Interviewer: The target is a DUF4878 domain-containing protein from Bacteroidota, possibly just one domain of it: MNKFVLAALLFAGLFFNSCERKLSQNDVENELKKAMTNQLYKGIGNDSSKVKYQVVSVNFFEDKGFYECEFKVHMTSNTTDTTGIMAARISKDFSRVARKY

The starting nanobody, numbered sequentially along its chain, is: DVQLVESGGGLVQPGGSLRLSCAASGRPVSSSVMGWFRQAPGKEREFVVAIYRLGFTDDAVSLEGRFTISRDNAKNTVYLQINSLRPEDTAVYYCASGSRAFIFPFQSPSDVDYWGQGTLVTVSS

A model of the two together, with the target as the first chain:
């Protein structure tokens, strides 16, 4: 096997390792909170003029290609100032949020 | 299929402490939102505390942090610790279970799927 073929295999291995490296717990928490924030505003048509959401914190565990989450969410409006807990599943690439019923 | 049985109620003096227990059967206490409500004489049933599946807790602001919920998964039991008891804490205390997790917290009787029978706490005057 020549040195060019060996170099290509090493290069491909480096790519795969970089793509699959796990995030820290803090990095995962920040991505989950960001994904949930985006989903909350998407649910109201991205109209933040009347309702403000703050995703304060998250508890989660990893299960079968997704994160099972509970979020503490502070919501404010002209008539409401409340905090509640929302459950959701979030894909490991943080692109899909499914709320639990 | 879910049953909730409260215990630990009784007569206590003002300033005292009491721990109530809620033994659950039919499903794990860790699989749902668990909470405590109370009903004082002549009043509506009101929220006290809740614990969510992954460990967040809520308490009624008016109770000034005197009420704490905890959970023992091995015994399938939740607890209510009541400190600095006042005469106005006299009520029937109900264990409650619900499956809904929403942006509006588990704080209304309408959020409850299963109730216990209640245990009476009387704070002497």
């Amino acid at each position: 096997m020549n040195k060019f073929v060996l170099a290509a295999l090493l290069f491909a291995g480096l790519f795969f390792n970089s793509c699959e490296r796990k995030l820290s717990q803090n990095d995962v928490e920040n991505e989950l909170k960001k994904a949930m924030t985006n989903q909350l505003y998407k649910g109201i048509g991205n109209d933040s003029s009347k309702v403000k959401y703050q995703v304060v914190s998250v508890n989660f565990f990893e299960d079968k290609g997704f994160y099972e989450c509970e979020f503490k969410v502070h919501m404010t409006s002209n008539t409401t100032d409340t905090t509640g807990i929302m459950a959701a599943r979030i894909s490991k690439d943080f692109s899909r949020v499914a709320r639990k019923y | 299929d879910v049953q909730l049985v409260e215990s630990g109620g009784g007569l206590v003096q003002p300033g005292g402490s009491l721990r109530l227990s809620c033994a659950a059967s039919g499903r794990p206490v860790s699989s749902s939102v668990m909470g405590w409500f109370r009903q004082a004489p002549g009043k509506e049933r009101e929220f006290v505390v809740a614990i969510y599946r992954l460990g967040f807790t809520d308490d009624a602001v008016s109770l000034e942090g005197r009420f704490t919920i905890s959970r023992d998964n091995a015994k399938n039991t939740v607890y209510l610790q009541i400190n600095s008891l006042r005469p106005e804490d006299t009520a029937v205390y109900y264990c409650a279970s619900g499956s809904r997790a929403f942006i509006f917290p588990f704080q209304s009787p309408s959020d409850v799927d299963y109730w216990g029978q209640g245990t009476l706490v009387t704070v002497s005057s």

Designer: Every structure and every shift in binding here is a prediction, and none is a measurement.

Interviewer: The first candidate changes the binder's R to H at position 53, in CDR2. What does the arginine touch?

Designer: It forms a salt bridge with the target's E68 and a backbone hydrogen bond to E70, and lies near the like-charged K100. The predicted effect is negative, and the binder can no longer be placed reliably. Histidine is shorter and mostly neutral, so it may be a poor partner for this acidic patch.

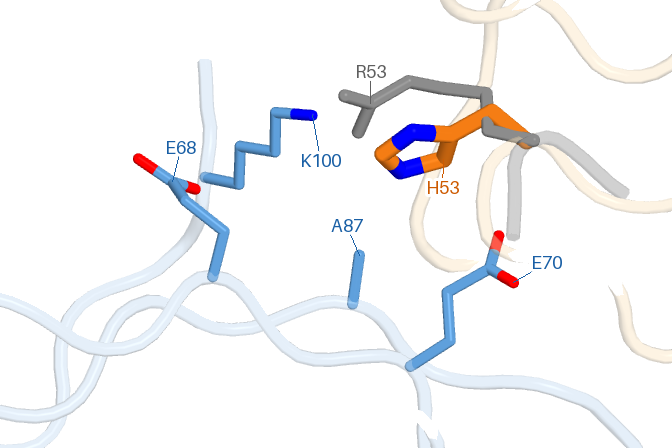
R to H at position 53 near the target's E68, E70 and K100, with the old side chain gray, the new one orange and target residues blue. Here and below, any dashes link polar atoms that lie close in one sampled model; only those that persist from model to model count as bonds in the text.

Interviewer: What about L to R at position 54?

Designer: The leucine rests against the target's N59, F61, C69 and E70, with backbone hydrogen bonds to N59 and E70. Computed binding goes down, and the docking becomes uncertain. A long, charged side chain probably suits this partly nonpolar spot poorly, even with glutamates nearby.

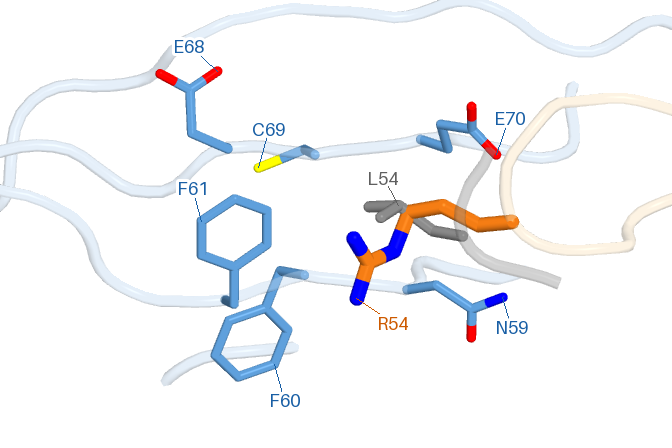
L to R at position 54, with the target's N59, F61, C69 and E70.

Interviewer: And Y to Q at position 52?

Designer: The tyrosine lies against the target's I85. Glutamine is predicted to destabilize the complex, leaving no dependable arrangement to inspect. A flexible amide likely covers isoleucine less well than a flat ring does.

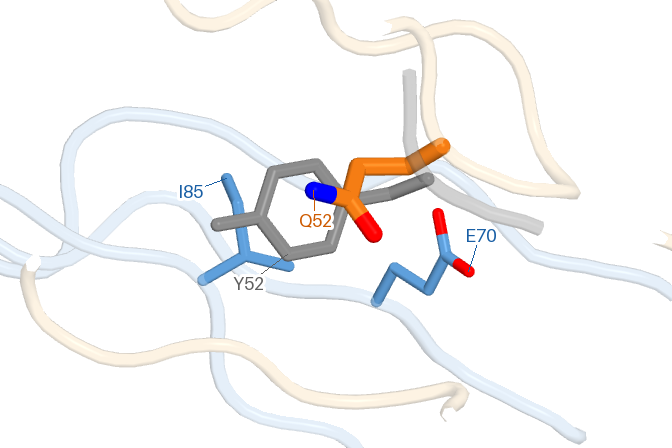
Y to Q at position 52, with the target's E70 and I85.

Interviewer: How does L to N at position 54 fare?

Designer: It replaces the leucine lying across the target's N59, F61, C69 and E70. Computed binding goes down sharply, with no trustworthy placement. Asparagine is close to leucine in size but polar, which suggests that nonpolar character matters here.

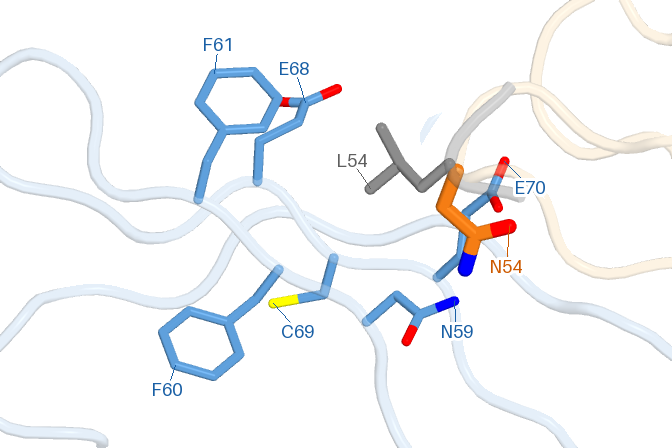
L to N at position 54, overlaid on the earlier pose beside the target's N59, F61, C69 and E70.

Interviewer: Next is D to Q at position 58, also in CDR2.

Designer: The aspartate has no consistent contact with the target. The predicted effect is positive, and this candidate becomes the current lead. Glutamine just grazes the target's T83, G84 and I85. Its extra reach or the removal of a negative charge may help, though such light contacts don't settle which.

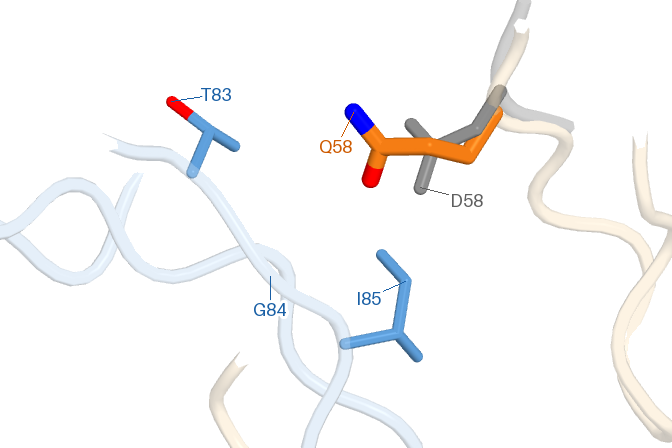
D to Q at position 58, with the target's T83, G84 and I85.

Interviewer: With Q58 carried forward, what does L to G at position 54 do?

Designer: Leucine supplies both backbone hydrogen bonds and packing around the target's N59 and E70. Glycine is predicted to destabilize the complex greatly, and the binder's position is unresolved. It could in principle keep the backbone bonds, so the likely costs are lost packing and a floppier loop.

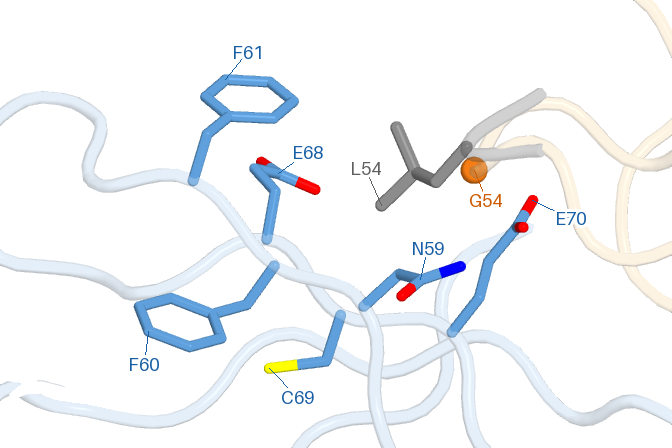
L to G at position 54, overlaid on the earlier pose beside the target's N59, F61, C69 and E70.

Interviewer: What happens with F to N at position 56?

Designer: This CDR2 phenylalanine spreads over the target's S57, V58, N59, E70, K72 and I85. The predicted effect is strongly negative, and no convincing complex emerges. A small amide presumably cannot cover the strand surface that the ring does.

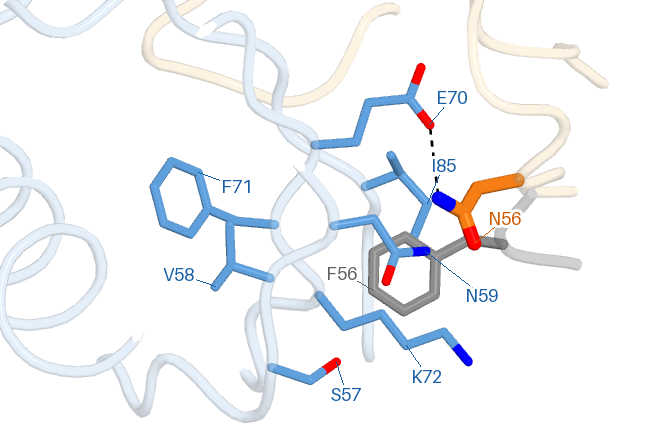
F to N at position 56, with the target's S57, N59, E70, K72 and I85.

Interviewer: And G to S at position 55?

Designer: The glycine only brushes the target's E70. Computed binding goes up, so S55 joins Q58 in the current lead. Serine brushes E70 just as lightly, so contacts don't explain the gain. It might steady the loop between the binder's L54 and F56.

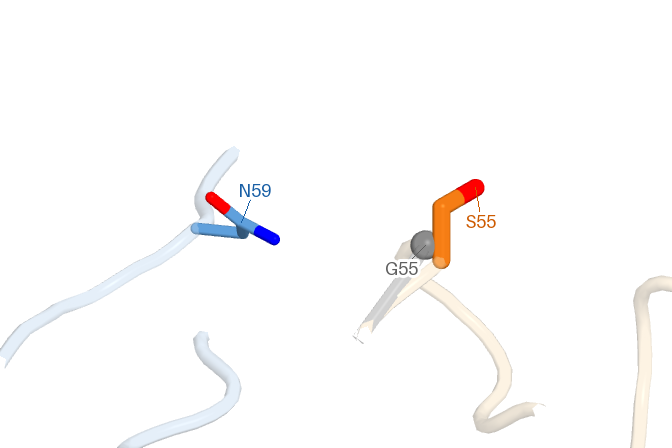
G to S at position 55, with the target's N59.

Interviewer: Then comes F to P at position 56.

Designer: In the current lead, the ring touches the target's S57 through N59, E70 through K72, and I85. Proline is predicted to destabilize the complex severely, and the docking is unreliable. It removes the broad ring and constrains the backbone, and either could be responsible.

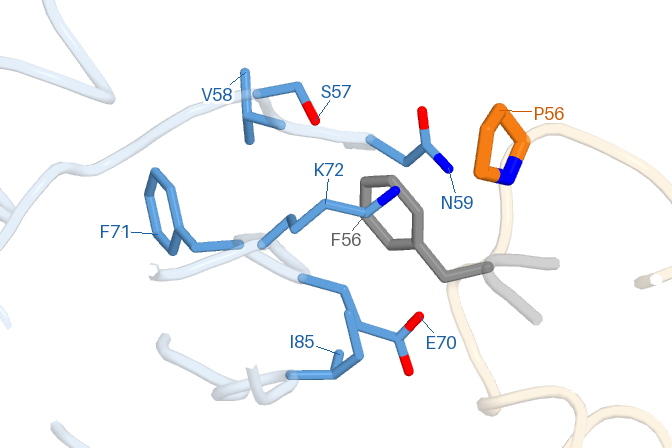
F to P at position 56, overlaid on the earlier pose beside the target's S57, N59, E70, K72 and I85.

Interviewer: What about F to V at position 56?

Designer: The phenylalanine has those same partners, from the target's S57 across to I85. Computed binding goes down steeply, again without a credible placement. Being nonpolar seems insufficient, since valine is probably too short to span the patch.

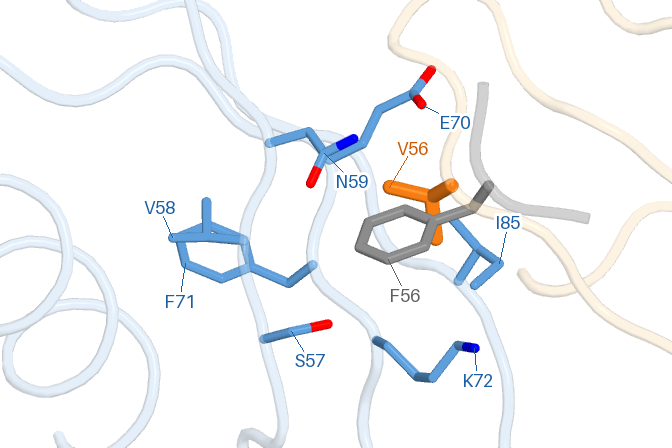
F to V at position 56, with the target's S57, N59, E70, K72 and I85.

Interviewer: How about Y to F at position 52?

Designer: The tyrosine still leans on the target's I85. Computed binding is essentially unchanged, and the current lead keeps Y52. Phenylalanine retains the I85 contact and also meets the target's Y101. Together with the glutamine result, this suggests that the ring matters and the hydroxyl is dispensable.

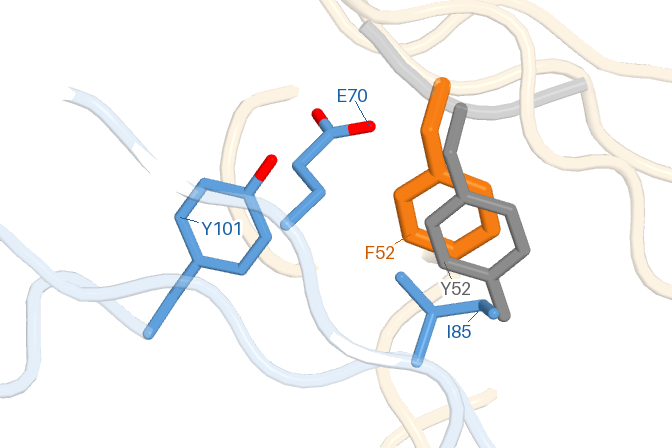
Y to F at position 52, with the target's E70, I85 and Y101.

Interviewer: And F to W at position 56?

Designer: Phenylalanine bridges the target's S57 to N59 and E70 to K72 stretches, plus I85. The predicted effect is negative by a wide margin. Tryptophan still contacts S57, V58, N59, K72 and I85, but loses E70 and F71. The larger ring apparently cannot seat itself the same way, so shape seems to count as well as aromatic character.

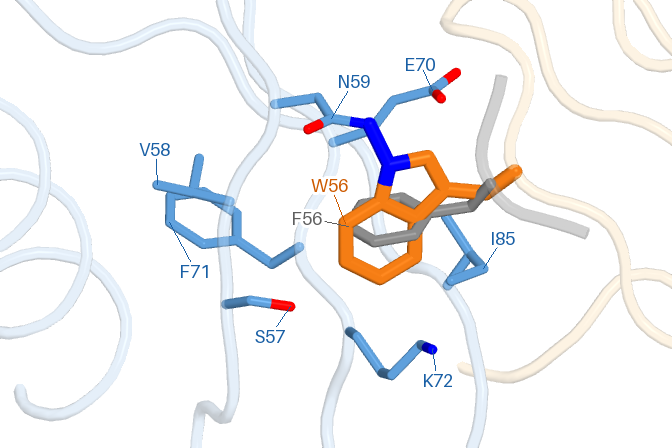
F to W at position 56, with the target's N59, E70, F71, K72 and I85.

Interviewer: In CDR3, what does P to Q at position 105 do?

Designer: The proline only skims the target's T82, T83 and G84. This change is predicted to stabilize the complex, and it enters the current lead. Glutamine hydrogen-bonds to T82 and to the backbone of T83, and also packs against T83. Next door, the binder's F104 gains a backbone-to-backbone hydrogen bond with the target's I85. The amide likely suits these polar partners, and removing proline may free the loop to align with the target's strand.

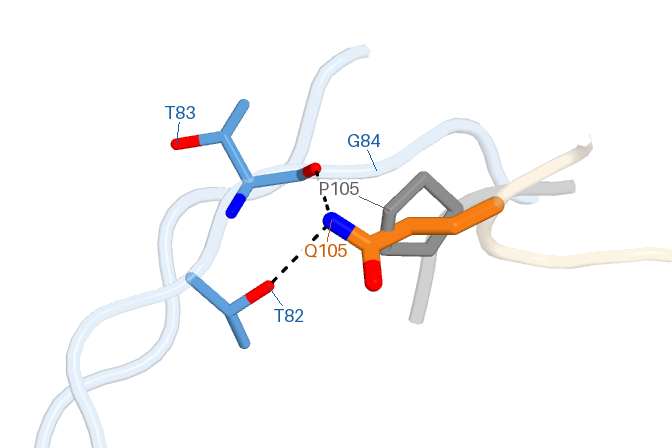
P to Q at position 105, with the target's T82, T83 and G84.

Interviewer: What about R to S at position 53?

Designer: In the current lead, arginine keeps its backbone hydrogen bond to the target's E70 and sits near K100, but shows no E68 salt bridge. Computed binding goes down a long way, and the binder has no well-defined position. Serine could make the same backbone bond, so the contacts don't explain this. Arginine's length or charge may matter, which would also fit the histidine result.

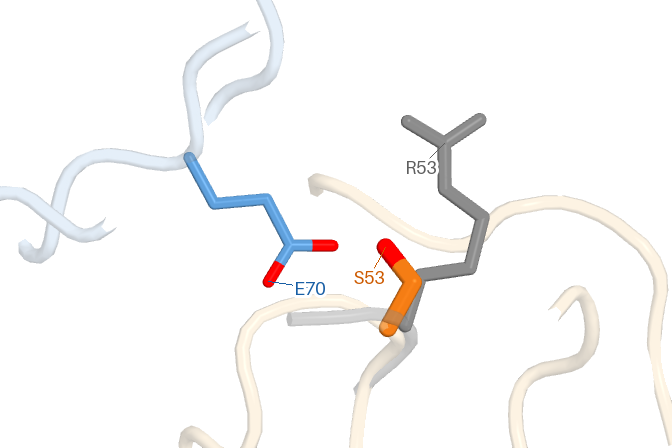
R to S at position 53, overlaid on the earlier pose beside the target's E70.

Interviewer: Next, F to L at position 104.

Designer: This CDR3 ring lies on the target's T82, T83, G84 and M86, while its backbone bonds to I85. Leucine is predicted to destabilize the complex substantially. The backbone bond survives, but the side-chain packing disappears, as does the packing of the binder's Q105 on T83. The binder's L54 picks up the target's F60, evidently without compensating. A flat ring probably covers this stretch better than a branched chain.

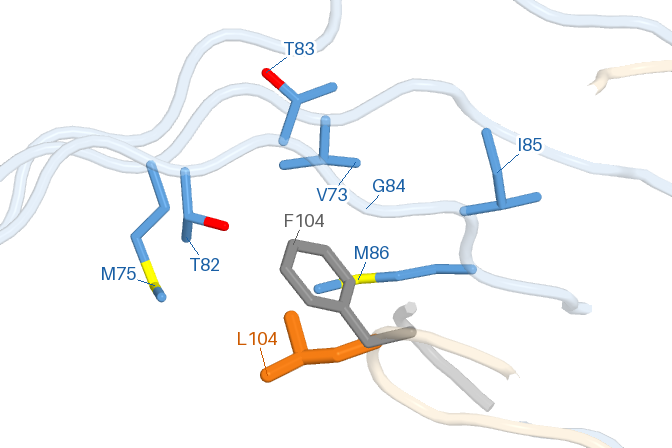
F to L at position 104, with the target's M75, T82, T83, G84, I85 and M86.

Interviewer: And F to Y at position 102?

Designer: The binder's phenylalanine sits against the target's K100 and Y101. The predicted effect is positive, so the current lead takes Y102. Tyrosine keeps both contacts and adds the target's A87. The hydroxyl may simply extend the ring's reach, as no new hydrogen bond appears.

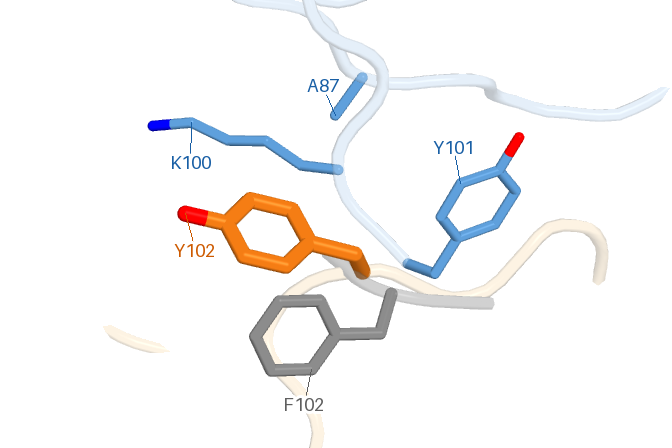
F to Y at position 102, with the target's A87, K100 and Y101.

Interviewer: How does F to T at position 56 fare?

Designer: The ring still covers the target's S57 through N59, E70 through K72, and I85. With threonine, computed binding goes down heavily and the placement is doubtful. Like valine, it is short and branched, and likely leaves much of that surface bare.

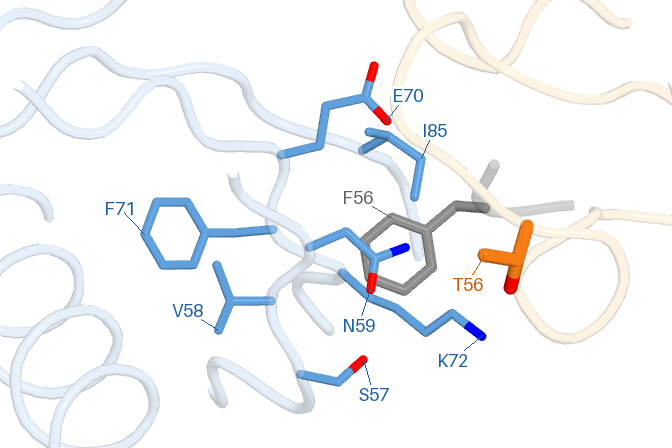
F to T at position 56, overlaid on the earlier pose beside the target's S57, N59, E70, K72 and I85.

Interviewer: What about Y to Q at position 52, this time in the current lead?

Designer: Tyrosine's partner remains the target's I85. The predicted effect is strongly negative, and no reliable complex forms in the model. The gains elsewhere apparently cannot replace a ring at this position.

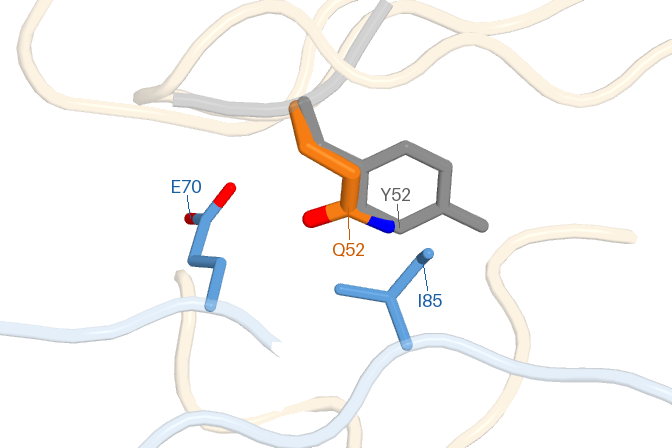
Y to Q at position 52 in the current lead, with the target's E70 and I85.

Interviewer: Which design comes out best overall?

Designer: The one carrying G to S at position 55, D to Q at position 58, F to Y at position 102 and P to Q at position 105. Its computed binding is far above the start's, and its interface is modelled with confidence. In it, the binder's Q58 also hydrogen-bonds to the backbone of the target's T83.

Its sequence is: DVQLVESGGGLVQPGGSLRLSCAASGRPVSSSVMGWFRQAPGKEREFVVAIYRLSFTQDAVSLEGRFTISRDNAKNTVYLQINSLRPEDTAVYYCASGSRAYIFQFQSPSDVDYWGQGTLVTVSS

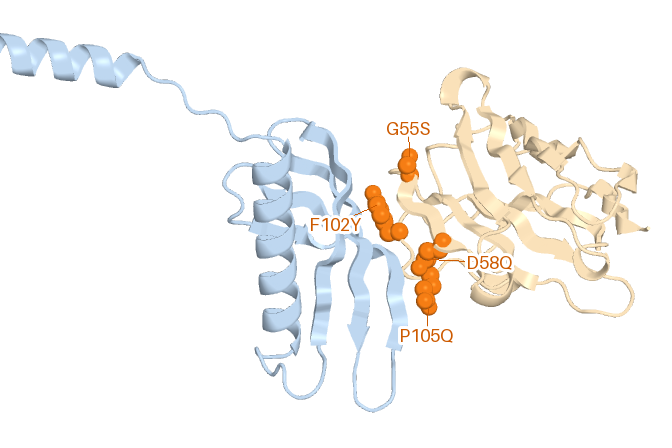
The whole final complex, with the target pale blue, the binder pale orange and the side chains that differ from the start as orange spheres.

Interviewer: So what does this target want from a binder?

Designer: The predictions favor nonpolar side chains of the right shape laid across its strands, supported by backbone hydrogen bonds. In the binder's CDR2, that means a tyrosine or phenylalanine ring at 52 against the target's I85, arginine at 53 by E70, leucine at 54 by N59 and F61, and phenylalanine at 56 spanning S57, K72 and I85. In CDR3, they favor phenylalanine at 104 along the target's T82 to M86, and tyrosine at 102 against A87, K100 and Y101.

Around that core, they favor neutral polar residues: glutamines at binder positions 58 and 105 that reach the target's T83 backbone, and serine at 55, for less clear reasons. They argue against shortening R53, making 54 polar, charged or tiny, removing the ring at 52 or 104, and either shrinking or enlarging F56.